# Substitutions in a minibinder against a bacterial HotDog ACOT-type protein

The starting design was a 70-residue minibinder set against a bacterial HotDog ACOT-type domain-containing protein. Every structure and binding effect described here was computed, not measured.

Target sequence: MSESNSRDETASHQSPEVETPRGVLAIRQVAMPANLNSGGNVFGGWLLAQMDLAGGITANDRAQGRVATVAITAMEFHLPVFAGDVLCCYADVTHVGTSSLTIHVQAWVHRRNGTDVDDLKVTEGDFVFVALEQDGSKRVVPQP

Starting design: SEAEAYAEMMLDVIAYLMRRAYRNLKKLDGKTSEEAEELREGIEKIIAWLKEKAKNPGEVRKIDFFKMAV

On the binder's first helix, Tyr6, Met10 and Val13 surrounded target Phe77, Asp12 hydrogen-bonded to target Asn37, and Tyr16 and Leu17 covered target Leu48. The binder's C-terminal loop ran alongside target residues 70–78, pairing with them through backbone hydrogen bonds. Each design was built on, and compared with, the best so far, called the current lead.

## p.Lys62Arg

Binder Lys62, in the loop, rested against target Glu76. Following p.Lys62Arg, the complex was predicted to be more stable, and the substitution was kept. Arginine formed a salt bridge with Glu76 and reached target Ala74. It probably fitted this edge better than lysine, though not necessarily through charge.

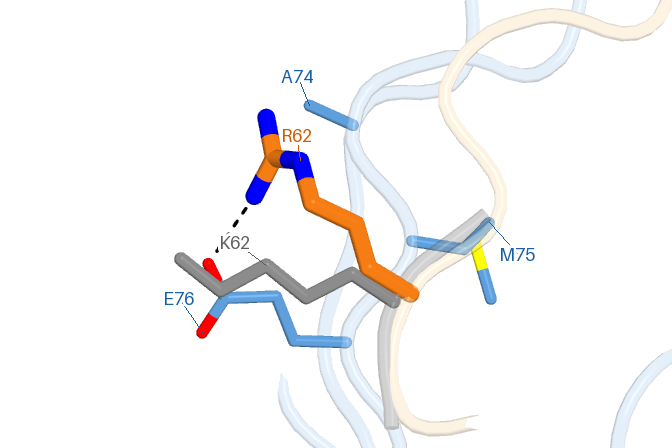
p.Lys62Arg (old side chain gray, new orange) beside target Ala74, Met75 and Glu76 (blue). Dashes in these pictures mark polar contacts in a single prediction; a bond that most other predictions lack is treated as absent in the text.

## p.Val13Leu

Binder Val13, in the helix, sat among target Gly44, Leu48 and Phe77. Under p.Leu substitution at this position, the modelled interface became far weaker, and valine stayed. Leucine kept those neighbours, but binder Leu17 lost target Leu48, suggesting that the extra bulk displaced the helix.

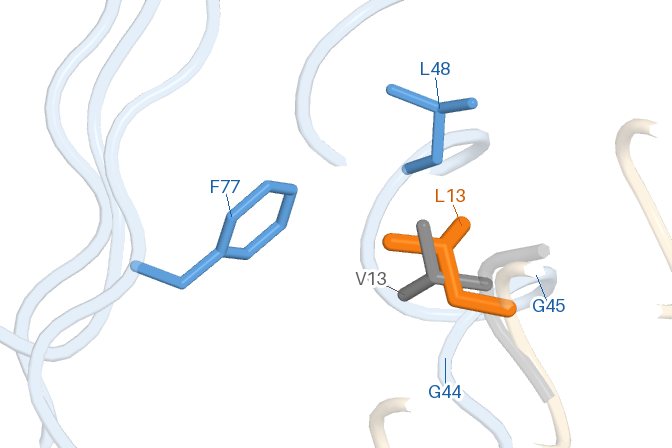
p.Val13Leu among target Gly44, Leu48 and Phe77.

## p.Met9Ile

Binder Met9, in the helix, touched target Pro80. The p.Met9Ile variant was predicted to associate far less readily than the current lead and was dropped. Isoleucine added target Asn41, but binder Glu2 and Ala5 lost Pro80, perhaps because branching near the backbone shifted the helix's start.

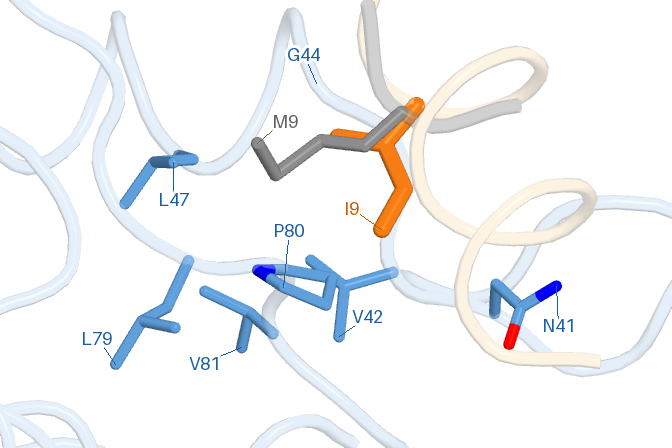
p.Met9Ile near target Asn41 and Pro80.

## p.Tyr6Ile

Binder Tyr6 lay against target Phe77, Leu79 and Pro80 and hydrogen-bonded to the Phe77 backbone. In the p.Tyr6Ile variant, the predicted hold was weaker, so tyrosine remained. Isoleucine touched target His78, Leu79 and Pro80 but lost both links to Phe77, the likely cost.

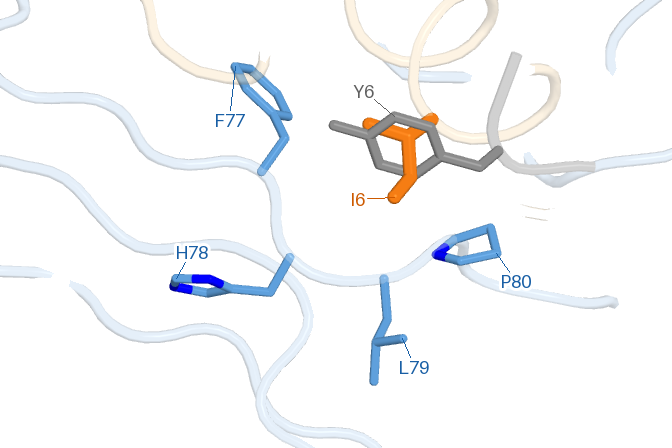
p.Tyr6Ile beside target Phe77, His78, Leu79 and Pro80.

## p.Asp12Tyr

Binder Asp12 hydrogen-bonded to target Asn37 and touched target Phe43. Swapping in tyrosine gave a far weaker predicted binder, which was discarded. It could not be placed reliably on the target; the ring plausibly overfilled a site suited to a small polar group.

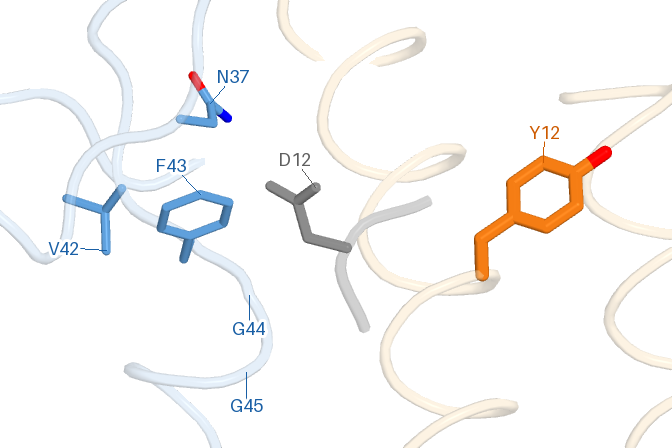
p.Asp12Tyr, overlaid on the earlier pose, near target Asn37 and Phe43.

## p.Glu8Leu

Binder Glu8, in the helix, only grazed target Asn37, Gly39 and Asn41. Following p.Glu8Leu, the computed complex was far less stable, and glutamate stayed. Leucine grazed the same residues, so the contacts did not explain the loss, although a hydrophobic group may suit this polar rim poorly.

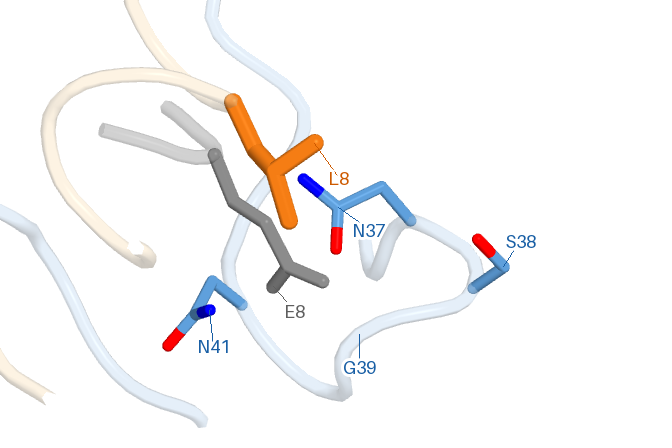
p.Glu8Leu near target Asn37, Gly39 and Asn41.

## p.Asp64Pro

Binder Asp64, in the loop, shared a backbone hydrogen bond with target Ala74. Under p.Asp64Pro, the predicted interface became stronger, making this design the current lead. Proline kept that bond and added one to target Thr73, while binder Met68 met target Ala71. Its rigid ring may have preorganised the loop.

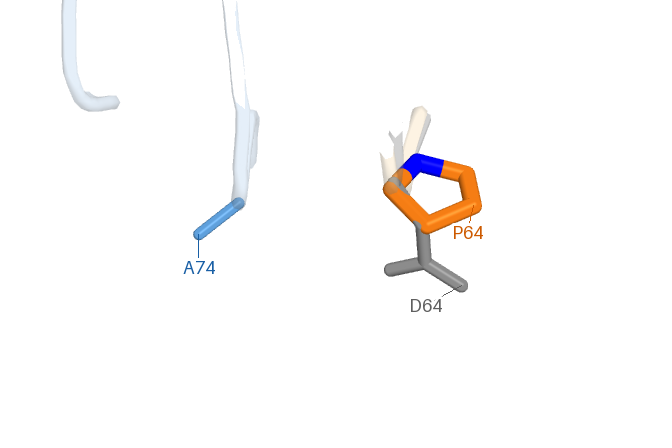
p.Asp64Pro beside target Ala74.

## p.Leu17Phe, p.Arg20Leu and p.Phe65Asp

In the binder's helix, Leu17 touched target Leu48 and Arg20 had no lasting partner; in its loop, Phe65 now touched target Ala71. The triple variant was predicted to associate more readily, and all three substitutions were carried forward.

Phe17 spanned target Leu48 and Ile72, Leu20 brushed Ile72, and Asp65 met target Thr73 and hydrogen-bonded to the target's Ala74 backbone. Binder Asp12 gained a bond to target Gly44, while binder Ile63 and Pro64 lost backbone bonds. Better hydrophobic coverage may have helped, but no substitution could be credited individually.

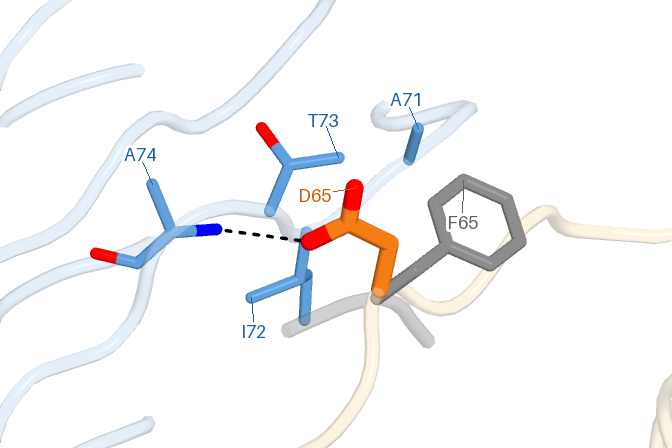
p.Phe65Asp beside target Ala71, Ile72, Thr73 and Ala74.

## p.Val13Met

Binder Val13 still lay among target Gly44, Leu48 and Phe77. With methionine, the modelled hold was weaker, and valine was retained. Those contacts persisted, but binder Asp12 lost Gly44, again suggesting that a longer side chain disturbed the helix's seating.

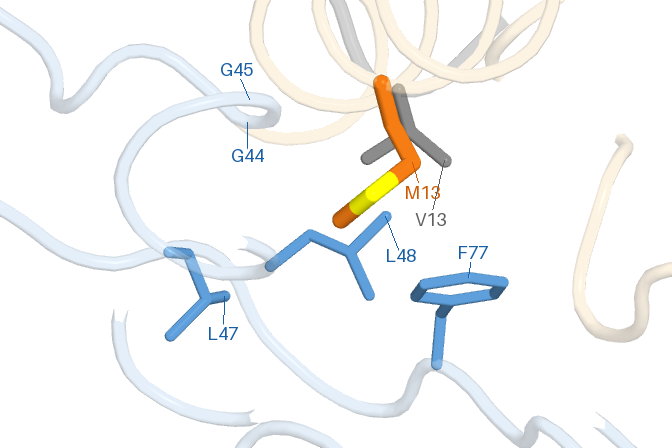
p.Val13Met among target Gly44, Leu48 and Phe77.

## p.Ala5Ile, p.Glu8Arg and p.Arg61Tyr

Binder Ala5 touched target Pro80 and Phe82, Glu8 skimmed target Asn37 and Gly39, and Arg61 hydrogen-bonded to the target backbone at Phe77 and His78. With all three replaced, the design was predicted to bind much like the current lead, which stood. Ile5 added target Asn41, Arg8 stayed peripheral, and Tyr61 kept only the Phe77 bond, which needs no particular side chain. Gains and losses may have cancelled.

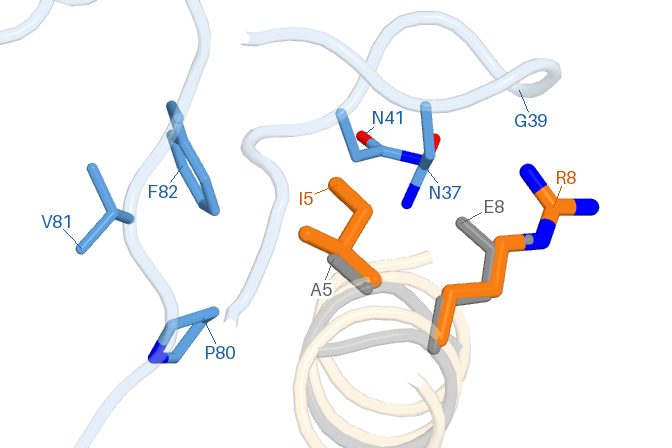
p.Ala5Ile and p.Glu8Arg near target Asn37, Asn41, Pro80 and Phe82.

## p.Arg62Phe, p.Ile63Tyr and p.Met68Asp

In the binder's loop, Arg62 paired with target Glu76, Ile63 touched target Phe77, and Met68 lay along target Thr69, Val70 and Ile72. Following these substitutions, the predicted complex was far less stable, and none was kept. No dependable binding geometry emerged; disrupting several loop contacts together may have released the loop.

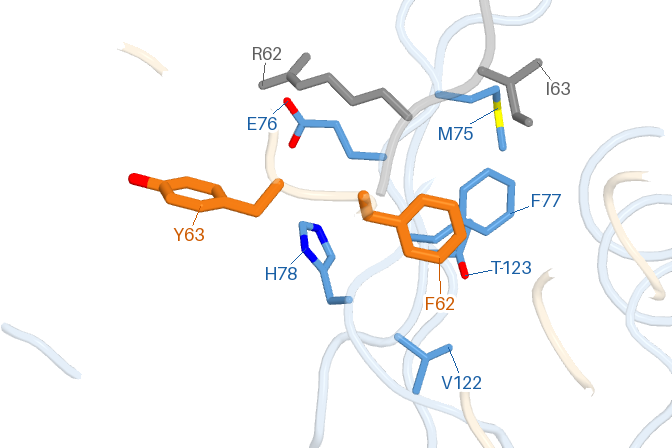
p.Arg62Phe and p.Ile63Tyr, overlaid on the earlier pose, near target Glu76 and Phe77.

## p.Arg62Met

Binder Arg62 formed the salt bridge with target Glu76. Under p.Arg62Met, the computed interface became neither appreciably stronger nor weaker, and arginine stayed. Methionine merely brushed target Met75 and Phe77, implying that the bridge was dispensable.

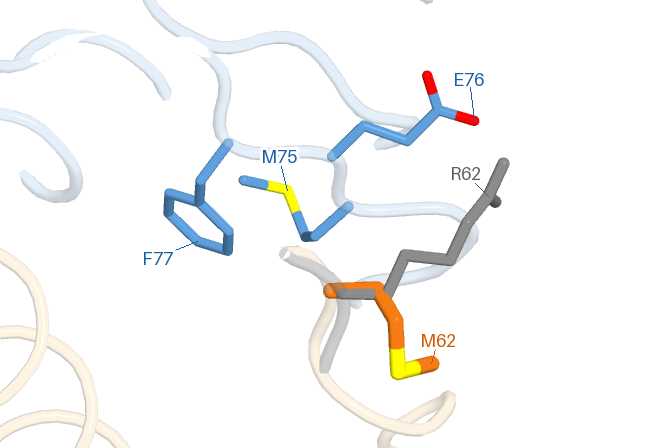
p.Arg62Met beside target Met75, Glu76 and Phe77.

## p.Tyr6Arg

Binder Tyr6 bonded to target Phe77 and covered target Leu79 and Pro80. The arginine variant was expected to associate far less readily and was set aside. Arginine touched Phe77 but bonded to target His78 instead, abandoning Leu79 and Pro80, while binder Arg61 lost its His78 bond. Like isoleucine, it apparently could not replace both ring and hydroxyl.

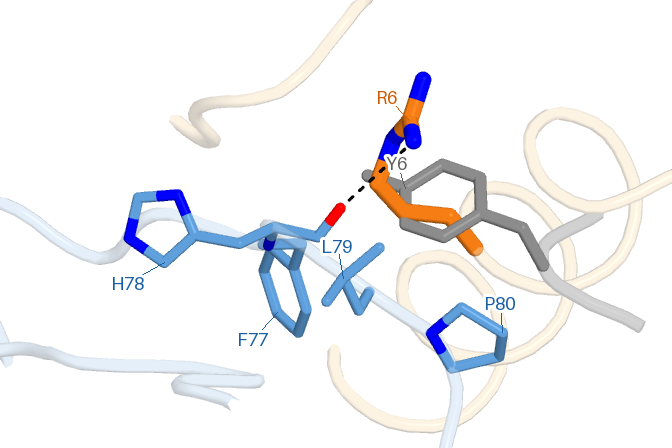
p.Tyr6Arg beside target Phe77, His78, Leu79 and Pro80.

## p.Ala5Phe, p.Arg62Glu and p.Ile63Tyr

Binder Ala5 touched target Pro80 and Phe82, Arg62 met target Glu76, and Ile63 met target Phe77. In this variant, the predicted hold was far weaker, and the current lead stood. Phe5 exchanged Pro80 for target Asn41, Glu62 brought like charge near Glu76, and Tyr63 left Phe77 while forming a backbone bond with target Met75. Repulsion or bulk could have been responsible.

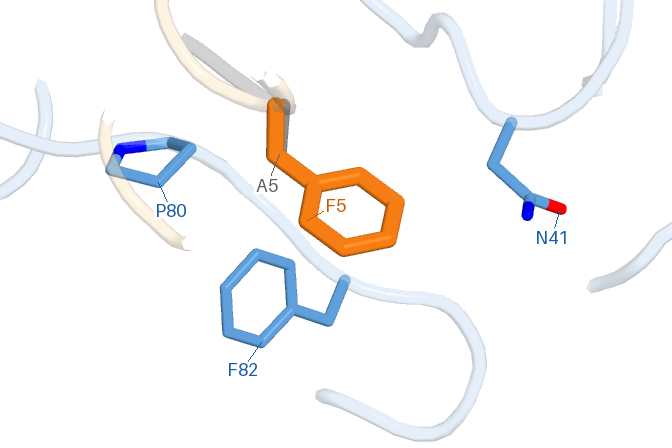
p.Ala5Phe near target Asn41, Pro80 and Phe82.

## p.Met10Ile

Binder Met10, in the helix, leaned on target Phe77. Swapping in isoleucine left predicted binding about the same, and methionine was retained. Isoleucine preserved the contact and binder Met9 joined it, so the ring probably remained adequately covered.

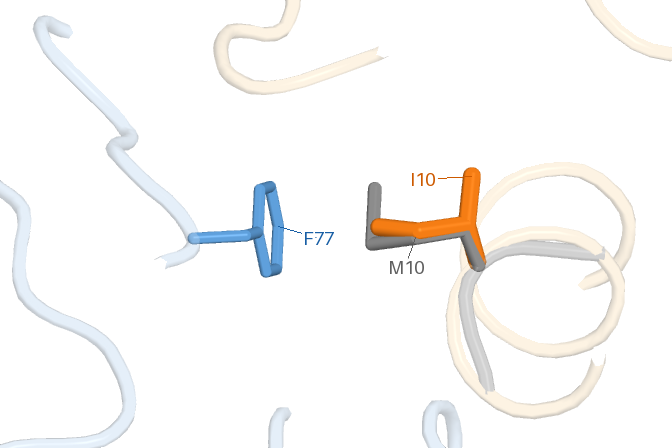
p.Met10Ile beside target Phe77.

## p.Glu2Asp, p.Val13Asp and p.Phe66Asp

Binder Glu2 touched target Pro80 and Phe82, Val13 faced target Gly44, Leu48 and Phe77, and Phe66 shared a backbone bond with target Ile72. Following these substitutions, the modelled complex was far less stable, and all were discarded. The binder's placement was uncertain. Burying charge at position 13 was a plausible cause, though it was not tested alone.

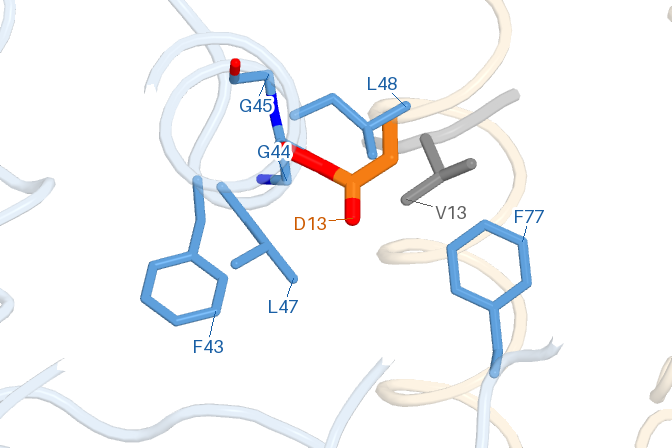
p.Val13Asp among target Gly44, Leu48 and Phe77.

## p.Met10Leu

Binder Met10 still contacted target Phe77. Under p.Met10Leu, the predicted interface became weaker, and methionine stayed. Leucine also reached Phe77, but binder Ala5 lost target Pro80 and binder Arg61 lost its bond to target His78. Since isoleucine was tolerated, shape probably mattered beyond hydrophobicity.

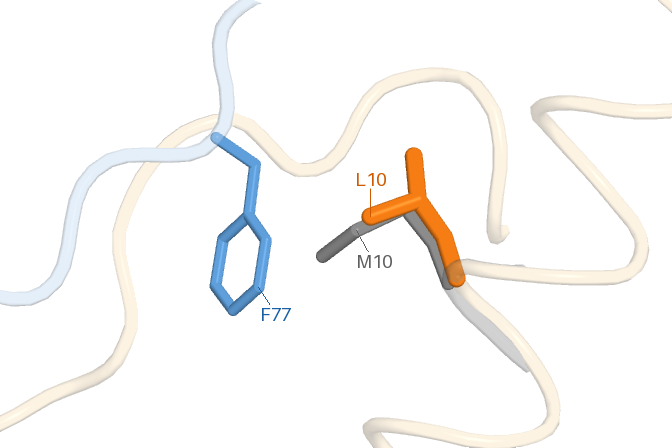
p.Met10Leu beside target Phe77.

## The final design and the target's preferences

The best design combined p.Leu17Phe, p.Arg20Leu, p.Lys62Arg, p.Asp64Pro and p.Phe65Asp, and was predicted to bind far better than the start, in a confidently modelled complex.

Final design: SEAEAYAEMMLDVIAYFMRLAYRNLKKLDGKTSEEAEELREGIEKIIAWLKEKAKNPGEVRRIPDFKMAV

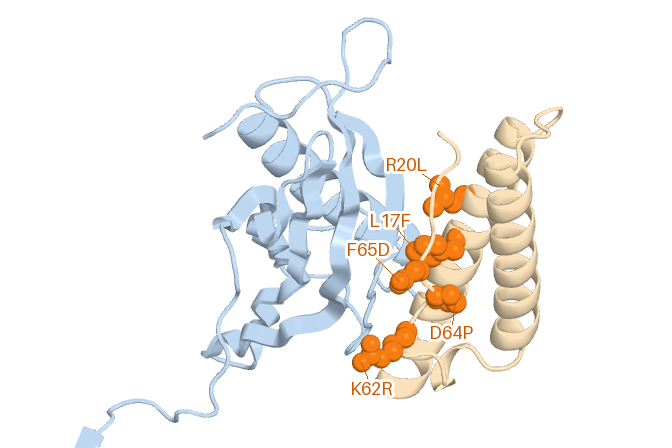
The final complex, with the target pale blue, the binder pale orange and substituted side chains as orange spheres.

The predictions favored a helix fitted closely around target Phe77 and Leu48, with tyrosine at binder position 6, unbranched methionine at 9, methionine or isoleucine at 10, small polar aspartate at 12 and compact valine at 13. In the binder's loop, they favored proline at 64 and arginine or methionine at 62, with hydrophobic Ile63 and Met68 retained. Binder Phe17, Leu20 and Asp65 were supported only as a group.

They disfavored extra bulk at binder positions 12 and 13, isoleucine at 9, leucine at 8 or 10, and loss of Tyr6. Acids at 13, 62, 66 or 68 and tyrosine at 63 also warranted caution, although they appeared only in combinations.